# An antibody Fv against an Anaerostipes HTH cro/C1-type domain-containing protein

Target sequence: MRIFLWEIREEQGYSLRNLEKYTGISHMHIYDIERGLVSPTLEEIEKLAGVMRISPYRLFDFRPGIQVNQAN

Starting design, numbered sequentially along each chain: VH: EVQLLESGGGLVQPGGSLRLSCAASGFTFSKTSMAWVRQAPGKGLEWVSRINKDGDQIHYADSVKGRFTISRDNSKNTLYLQMNSLRAEDTAVYYCAGSGYYYDGDSGTLYVSGYGHWGQGTLVTVSS VL: DIQMTQSPSSLSASVGDRVTITCRASQSIYDFLAWYQQKPGKAPKLLIYKASNLLTGVPSRFSGSGSGTEFSLTISGLQPDDFATYYCQQTYDDVWTFGQGTKVEIK

Here is the predicted structure of the unmutated complex.
């Protein structure tokens, strides 16, 4: 699974600090998610997408048979 | 071809007002974050203001806060800067700039942070 | 606001030289840094975004590195076309501040 959080966040006009402020998820953790260093939880995906008022499905790419990268 | 064309610059007295416009073409303006960047003669670049695609995230440099208002009209593909209470230190070339998706024929569509699209600038001179 | 400090303010170098320009942020900006080239009388041109990503069409002799508070732009094998002023810019927070610029002159 590919994460598009960096691109979508910037498209929507949110800084890492903005998303931390509104979601309670630390800006360092959000940054690690953007880089693919950690997998986001479904709850984290819902919070991030909810604050930005977008579909959670915009934050990742469906590539069946390529790689299993769903988080914990 | 991407084009950004600024207009509305000119000579104005201190305390006066000007409204700058930036006409955009060659890209999807309504999906692009836009900004104004200025450069005083012989000086460096100074970021002035930015506005996201929907106009609900707007930010200003402290030097212009309360005096300048950025806005956009996505139906006209136009960015604006209303400048009030102008001062001599506002004298500069004002550039329209955009950040967002960028078409690269080899790689397809890329998101590029930073300003990948620039106009040629319009000169604002604030002098008695 | 996050302050961006470039060094040196200017430099002179010969064609073929390797030059390095540094940019320091007043606080961590992770890798949210862009580099621009500007020639006299022209608008700036984006070279590098997110610290190290070279924009398509920019010569491969340009490279960017760094994270946190310290960043570098390197030109390997300086060419006459590289005579310009270079700016860093943080794209981390709400206010996207520029560095003061570095003028590169060819000897």
């Amino acid at each position: 699974m590919r994460i598009f959080l960096w691109e979508i966040r910037e498209e929507q006009g949110y800084s890492l600090r903005n998303l931390e402020k509104y979601t309670g998820i630390s800006h360092m953790h959000i940054y690690d998610i953007e880089r693919g260093l950690v997998s986001p939880t479904l709850e984290e995906i819902e919070k991030l997408a909810g604050v930005m008022r977008i579909s959670p499905y915009r934050l990742f790419d469906f590539r069946p048979g390529i790689q299993v990268n769903q988080a914990n | 071809e991407v084009q950004l064309l600024e207009s509305g610059g000119g000579l104005v007295q201190p305390g006066g007002s000007l409204r700058l416009s930036c006409a955009a073409s060659g890209f999807t303006f309504s999906k692009t974050s836009m900004a104004w960047v200025r450069q005083a003669p012989g000086k460096g670049l100074e970021w002035v203001s930015r506005i996201n695609k929907d106009g609900d995230q707007i930010h200003y440099a402290d030097s212009v806060k309360g005096r300048f208002t950025i806005s956009r009209d996505n139906s006209k593909n136009t960015l604006y800067l209303q400048m009030n209470s102008l001062r001599a230190e506002d004298t500069a070339v004002y550039y329209c700039a955009g950040s967002g998706y960028y078409y690269d024929g080899d790689s397809g569509t890329l998101y590029v942070s930073g300003y990948g699209h620039w106009g040629q600038g319009t000169l604002v001179t604030v002098s008695s | 606001d996050i302050q961006m400090t470039q060094s040196p303010s200017s430099l002179s170098a010969s064609v073929g030289d390797r030059v390095t320009i540094t940019c320091r942020a007043s606080q961590s900006i992770y890798d949210f840094l862009a580099w621009y080239q500007q020639k006299p009388g022209k608008a700036p041109k984006l070279l590098i975004y997110k610290a190290s990503n070279l924009l398509t069409g920019v010569p491969s002799r340009f490279s960017g590195s760094g994270s946190g508070t310290e960043f570098s732009l390197t030109i390997s094998g300086l060419q006459p076309d590289d005579f310009a002023t270079y700016y860093c810019q943080q794209t981390y927070d709400d206010v996207w501040t520029f560095g003061q610029g570095t003028k590169v002159e060819i000897k």

Every structure and binding effect here is a prediction, drawn from evaluating modelled interfaces rather than from measurement.

## Around target Tyr31 and Trp6

We begin with heavy-chain Asp54Gln and light-chain Asp31Ile together. Asp54 grazes target Gln12, while Asp31 hydrogen-bonds to target Tyr31. If both substitutions are made, binding is likely to be far poorer than in the starting design, our baseline. No reliable pose emerges. Isoleucine cannot make that hydrogen bond, but either change could be responsible.

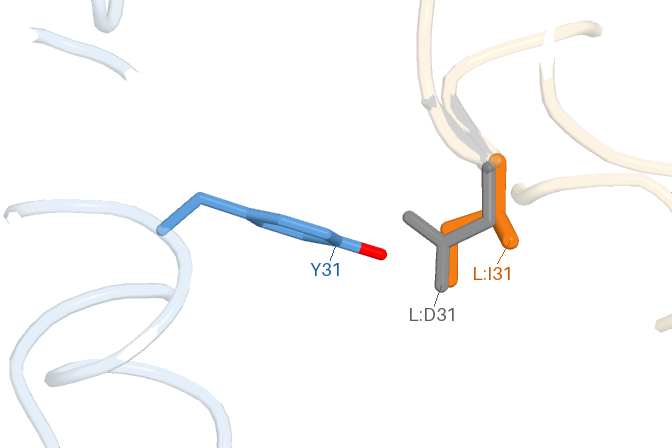
Light-chain Asp31Ile beside target Tyr31, with the old side chain gray, the new one orange and target residues blue. Only one of the repeated predictions is pictured each time, with dashes for its possible hydrogen bonds; a bond that most other predictions lack is treated as absent in the text.

Next comes light-chain Tyr49Leu, at a framework position that brushes target Trp6. This design's predicted binding is much weaker than the baseline's. Its placement is uncertain, and so faint a contact does not explain the loss.

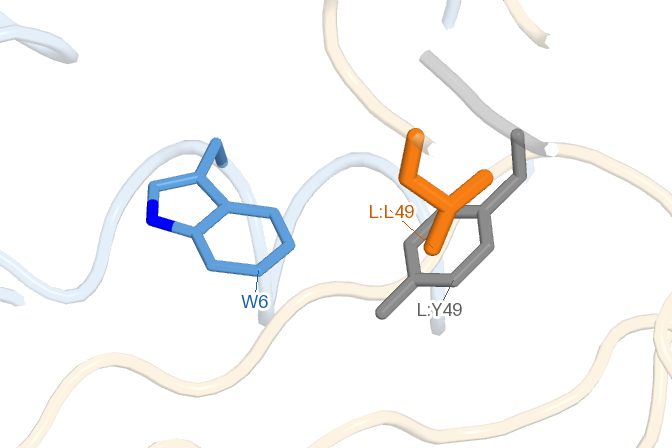
Light-chain Tyr49Leu beside target Trp6.

Now we pair light-chain Tyr30Arg with Asp31Ile. Tyr30 lies against target Leu16, His27 and Tyr31 and hydrogen-bonds to His27, while its neighbor Asp31 bonds to target Tyr31. Here the pair sharply lowers predicted binding, leaving no dependable pose. Losing both an aromatic surface and a hydrogen-bond acceptor may undo this patch, though we cannot separate their effects.

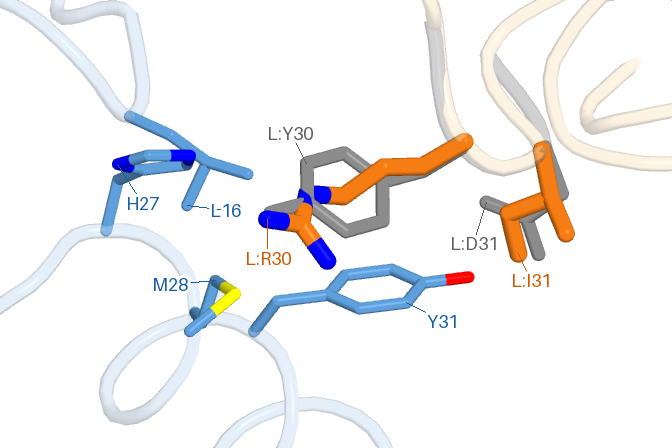
Light-chain Tyr30Arg and Asp31Ile, laid onto the earlier design's pose, with target Leu16, His27, Met28 and Tyr31.

Heavy-chain Ser113Val changes a CDR-H3 residue that skims target Trp6 and Glu10. Placed in the baseline, it shifts computed binding very unfavorably. The complex is no longer convincingly positioned. Perhaps a branched, nonpolar side chain fits this loop poorly.

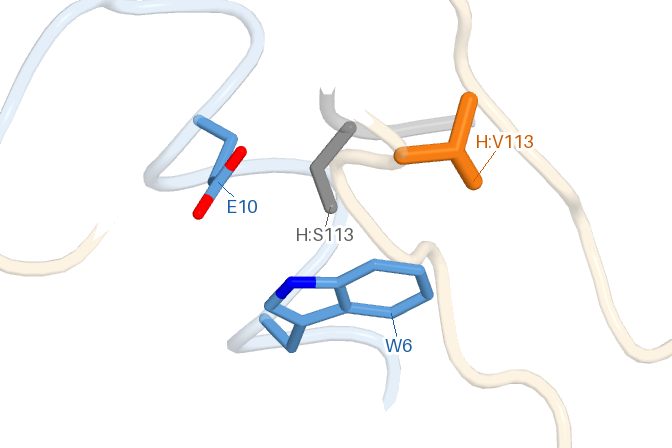
Heavy-chain Ser113Val, laid onto the earlier design's pose, near target Trp6 and Glu10.

Light-chain Phe32 rests against target Leu16 and Tyr31. If Phe32Tyr is made, binding is likely to be poorer. The pose is again uncertain; the added hydroxyl may lack room or a partner.

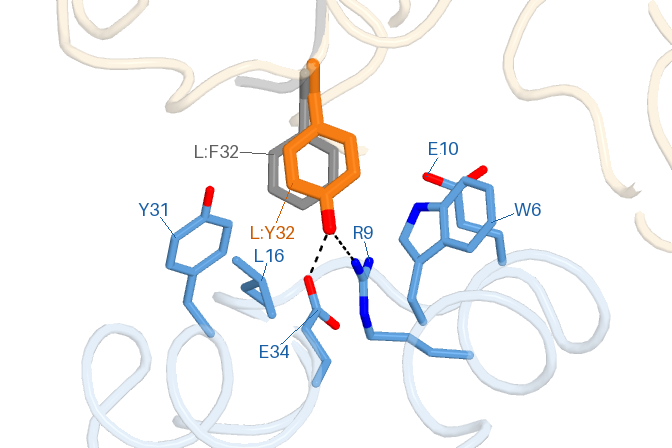
Light-chain Phe32Tyr with target Leu16, Tyr31 and nearby residues.

## The heavy-chain loops

Consider heavy-chain Ser33Asn in CDR-H1, where serine only just reaches target Glu10 and Glu11. This design's predicted binding is stronger, and it becomes the baseline. Asparagine hydrogen-bonds to the backbone of both glutamates, and heavy-chain Asp56 gains a salt bridge with target Arg53. The longer amide probably spans a gap that serine cannot.

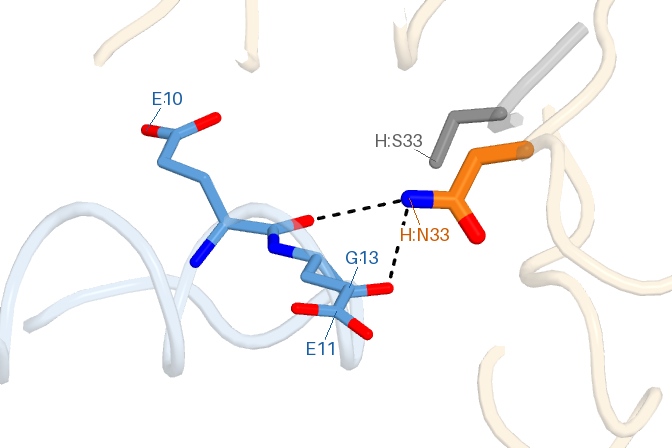
Heavy-chain Ser33Asn with target Glu10, Glu11 and Gly13.

Heavy-chain His59, in CDR-H2, lightly touches target Asn18. Here His59Ile greatly lowers predicted binding. Isoleucine finds no lasting contact, and the salt bridge from heavy-chain Asp56 disappears. Histidine may help support the loop.

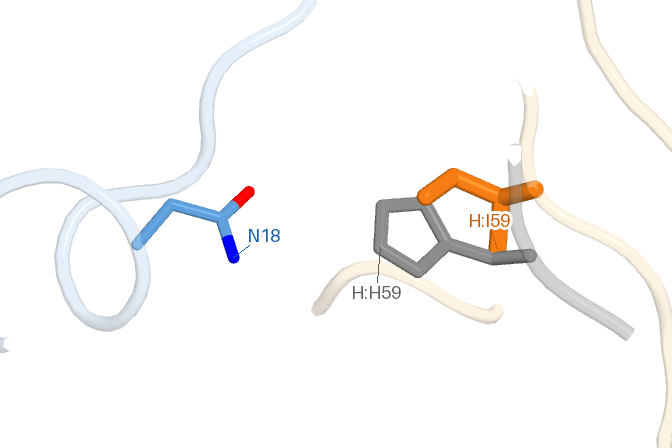
Heavy-chain His59Ile near target Asn18.

In CDR-H3, heavy-chain Tyr111 leans on target Glu10 and Glu11 and hydrogen-bonds to the Glu10 backbone. Tyr111Pro shifts computed binding favorably, so we carry it forward. Proline sits against target Trp6 and Glu7. Elsewhere, heavy-chain Ser113 meets target Glu10, and heavy-chain Asp56 hydrogen-bonds to target Tyr14. Proline's constrained backbone may hold the loop in a useful shape.

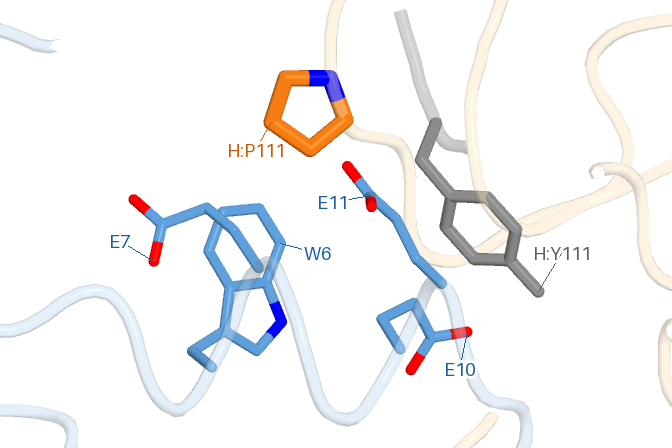
Heavy-chain Tyr111Pro with target Trp6, Glu7, Glu10 and Glu11.

In this baseline, neither heavy-chain Tyr101 nor Asp104 keeps hold of the target. If Tyr101Phe and Asp104Asn are made, binding is likely to be comparable, so the baseline stays. The replacements make no persistent contact either, which may explain the tolerance. Heavy-chain Pro111 moves from target Trp6 and Glu7 to Glu11.

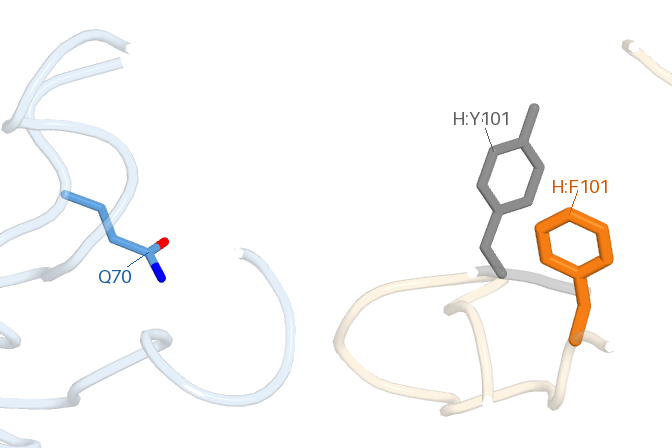
Heavy-chain Tyr101Phe with target Gln70.

Heavy-chain Asp56Asn removes the charge from a CDR-H2 residue that hydrogen-bonds to target Tyr14 and forms a salt bridge with Arg53. Its predicted binding is on par with the baseline's, and it is not kept. Asparagine only grazes both partners, suggesting that the salt bridge adds little.

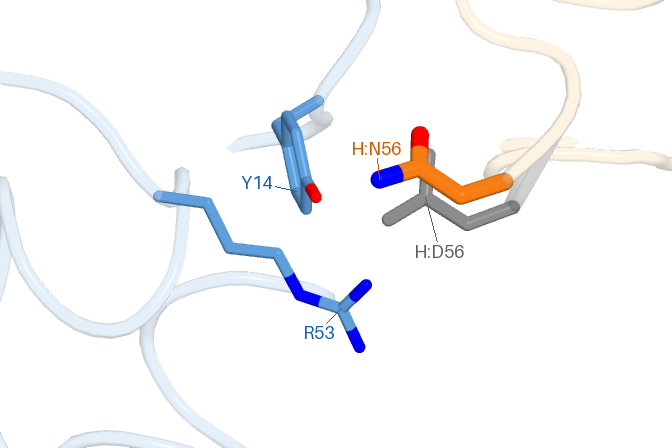
Heavy-chain Asp56Asn with target Tyr14 and Arg53.

We return to the unengaged heavy-chain Tyr101. Here Tyr101Gln keeps predicted binding steady, and the baseline stands. Glutamine also finds no regular partner, so the ring seems dispensable. Light-chain Tyr92 settles against target Arg17, while heavy-chain Asp56 loses its salt bridge.

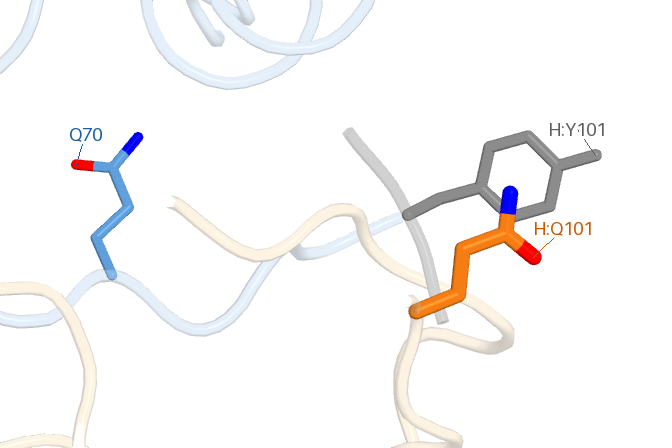
Heavy-chain Tyr101Gln with target Gln70.

Heavy-chain Gln57, in CDR-H2, lies along target Tyr14. Gln57His shifts computed binding very unfavorably. Histidine keeps that contact, but heavy-chain Lys53 loses its hydrogen bond to target Gln12, and heavy-chain Asp56 its bonds to target Tyr14 and Arg53. The ring may unsettle CDR-H2, and new CDR-H3 salt bridges to target Arg2 apparently do not compensate.

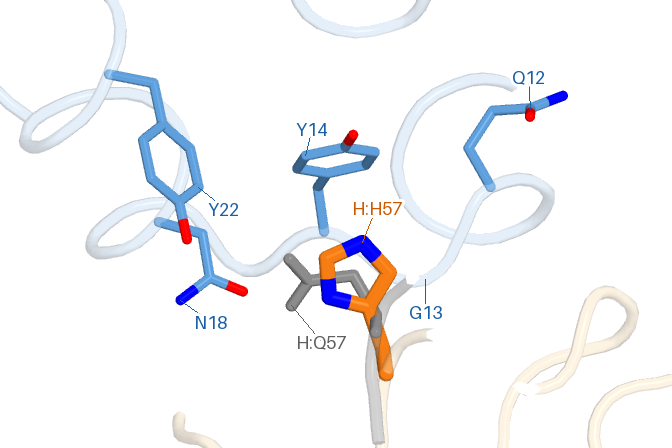
Heavy-chain Gln57His with target Gln12, Gly13, Tyr14, Asn18 and Tyr22.

## The CDR-L1 aromatics

Light-chain Tyr30 still spans target Leu16, His27 and Tyr31, with its hydrogen bond to His27. If Tyr30Val is made, binding is likely to be far poorer. Valine reaches only target Tyr31, and several contacts elsewhere fall away. Like the earlier design carrying arginine here, this suggests a need for tyrosine's broad ring and hydroxyl.

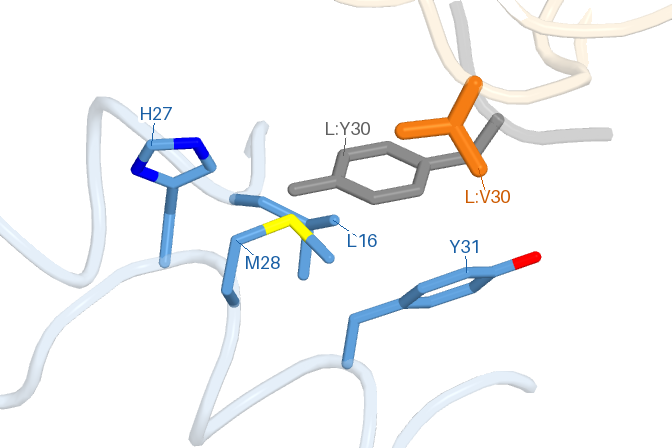
Light-chain Tyr30Val with target Leu16, His27, Met28 and Tyr31.

Light-chain Phe32Trp enlarges the ring that meets target Leu16 and Tyr31. This design's predicted binding is much weaker, with no trustworthy pose. Both tyrosine and tryptophan add bulk and a polar group, so the site seems to favor plain phenylalanine.

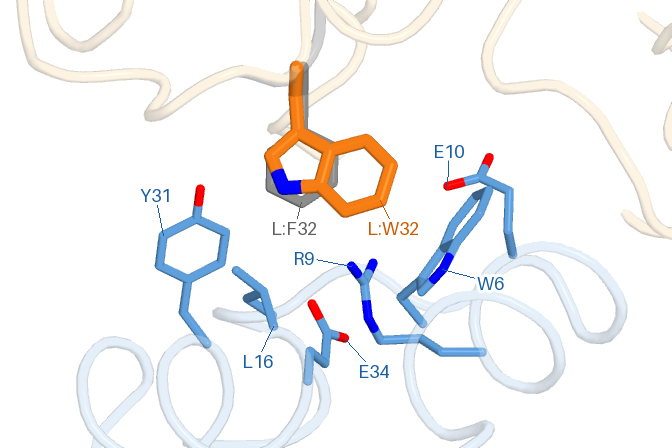
Light-chain Phe32Trp with target Leu16, Tyr31 and nearby residues.

## Across the heavy-chain loops and the light chain

Now we combine heavy-chain Asp56Gly with light-chain Asp94Asn. Asp56 engages target Tyr14 and Arg53, and Asp94 hydrogen-bonds to target Ser15. Here the pair lowers predicted binding. Asn94 retains its bond, whereas Gly56 merely brushes Arg53, and heavy-chain Lys53 loses its bond to target Gln12. Glycine may loosen CDR-H2, but the lost light-chain charge could also matter.

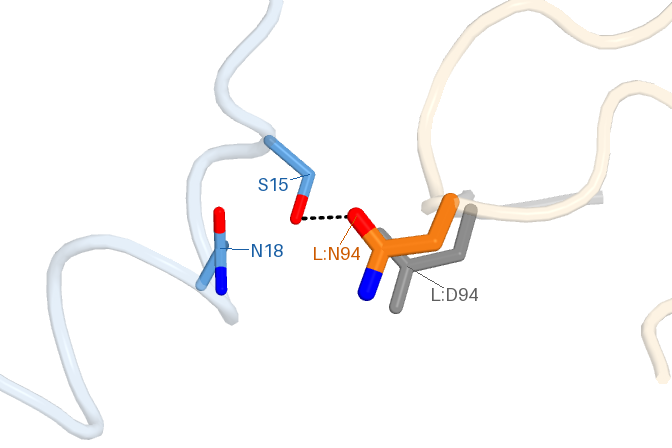
Light-chain Asp94Asn with target Ser15 and Asn18.

Heavy-chain Pro111Ser replaces the proline resting on target Trp6 and Glu7. It shifts computed binding unfavorably. Serine only skims target Glu10 and Glu11, CDR-H3 rearranges its contacts, and light-chain Tyr30 loses its bond to target His27. With proline ahead of both tyrosine and serine, its rigidity plausibly matters more than small size.

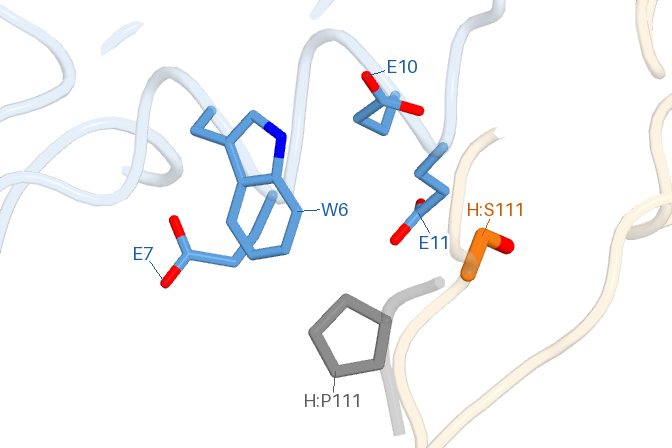
Heavy-chain Pro111Ser with target Trp6, Glu7, Glu10 and Glu11.

Next, heavy-chain Asp56Asn returns alongside light-chain Tyr92Phe. Asp56 bonds to target Tyr14 and Arg53; Tyr92, in CDR-L3, touches target Leu16 and hydrogen-bonds to Arg17. If both substitutions are made, binding is likely to be better, and this becomes the baseline. Asn56 keeps the Tyr14 bond, Phe92 nestles against target Leu16, Arg17 and His27, and light-chain Gln27 now hydrogen-bonds to Arg17. Since Asp56Asn alone changes little, Tyr92Phe probably supplies the gain, perhaps seating better without its hydroxyl.

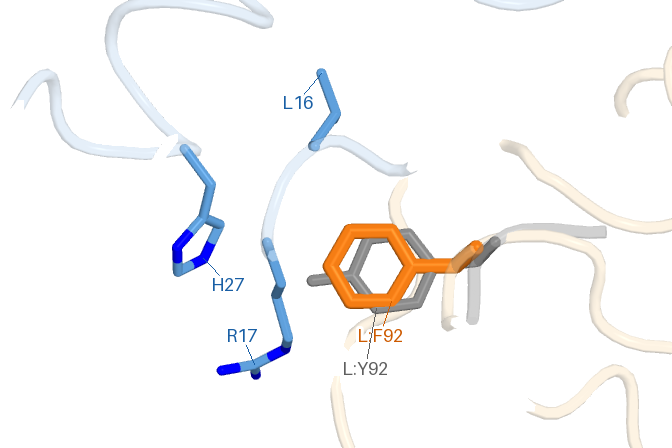
Light-chain Tyr92Phe with target Leu16, Arg17 and His27.

Light-chain Tyr49Glu and Asp94Ser change the residues that brush target Trp6 and bond to target Ser15, respectively. This design's predicted binding is weaker than the baseline's. Glu49 makes no sustained contact, and Ser94 switches to target Asn18. Heavy-chain Gln57 loses its bond to Asn18, and light-chain Lys50 leaves Trp6. Either substitution could be displacing its neighbors.

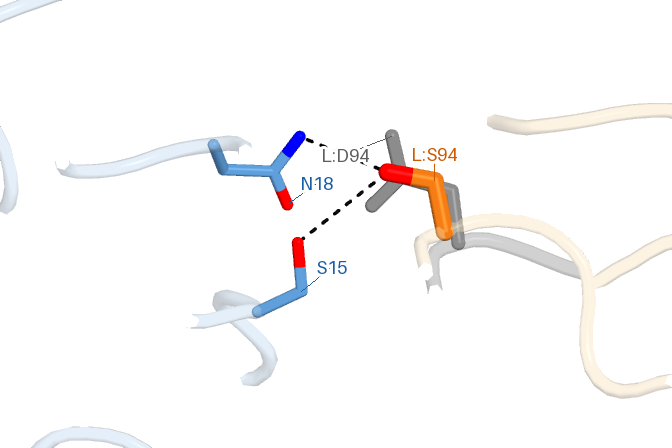
Light-chain Asp94Ser with target Ser15 and Asn18.

## The whole interface

The best design carries heavy-chain Ser33Asn, Asp56Asn and Tyr111Pro with light-chain Tyr92Phe. Its interface is modelled with confidence, and it is predicted to bind far better than the starting design.

Final design: VH: EVQLLESGGGLVQPGGSLRLSCAASGFTFSKTNMAWVRQAPGKGLEWVSRINKDGNQIHYADSVKGRFTISRDNSKNTLYLQMNSLRAEDTAVYYCAGSGYYYDGDSGTLPVSGYGHWGQGTLVTVSS VL: DIQMTQSPSSLSASVGDRVTITCRASQSIYDFLAWYQQKPGKAPKLLIYKASNLLTGVPSRFSGSGSGTEFSLTISGLQPDDFATYYCQQTFDDVWTFGQGTKVEIK

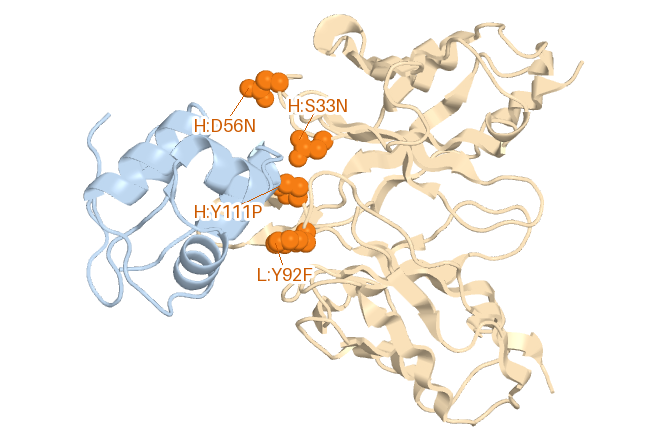
The final complex, with the target pale blue, the binder pale orange and side chains that differ from the start as orange spheres.

So what does this target want? The predictions favor aromatic rings over its Leu16, Arg17, His27 and Tyr31, supplied by light-chain Tyr30, Phe32 and Phe92. Beside them, light-chain Asp31 and Asp94 offer hydrogen bonds to target Tyr31 and Ser15, though neither is tested alone.

Along target Glu10 to Tyr14, the predictions favor polar side chains. Heavy-chain Asn33, Arg50 and Asn52 bond to the target's backbone, while Asn56 and Gln57 meet its Tyr14. In CDR-H3 they favor a rigid proline at heavy-chain 111. Heavy-chain 101 appears tolerant, and a charge at heavy-chain 56 seems optional.

They advise against shrinking light-chain Tyr30, enlarging light-chain Phe32, or putting histidine at heavy-chain 57. They also caution against aliphatic replacements for light-chain Tyr49 and heavy-chain His59 and Ser113: these residues hardly touch the target when tested, yet each such substitution costs a great deal of predicted binding.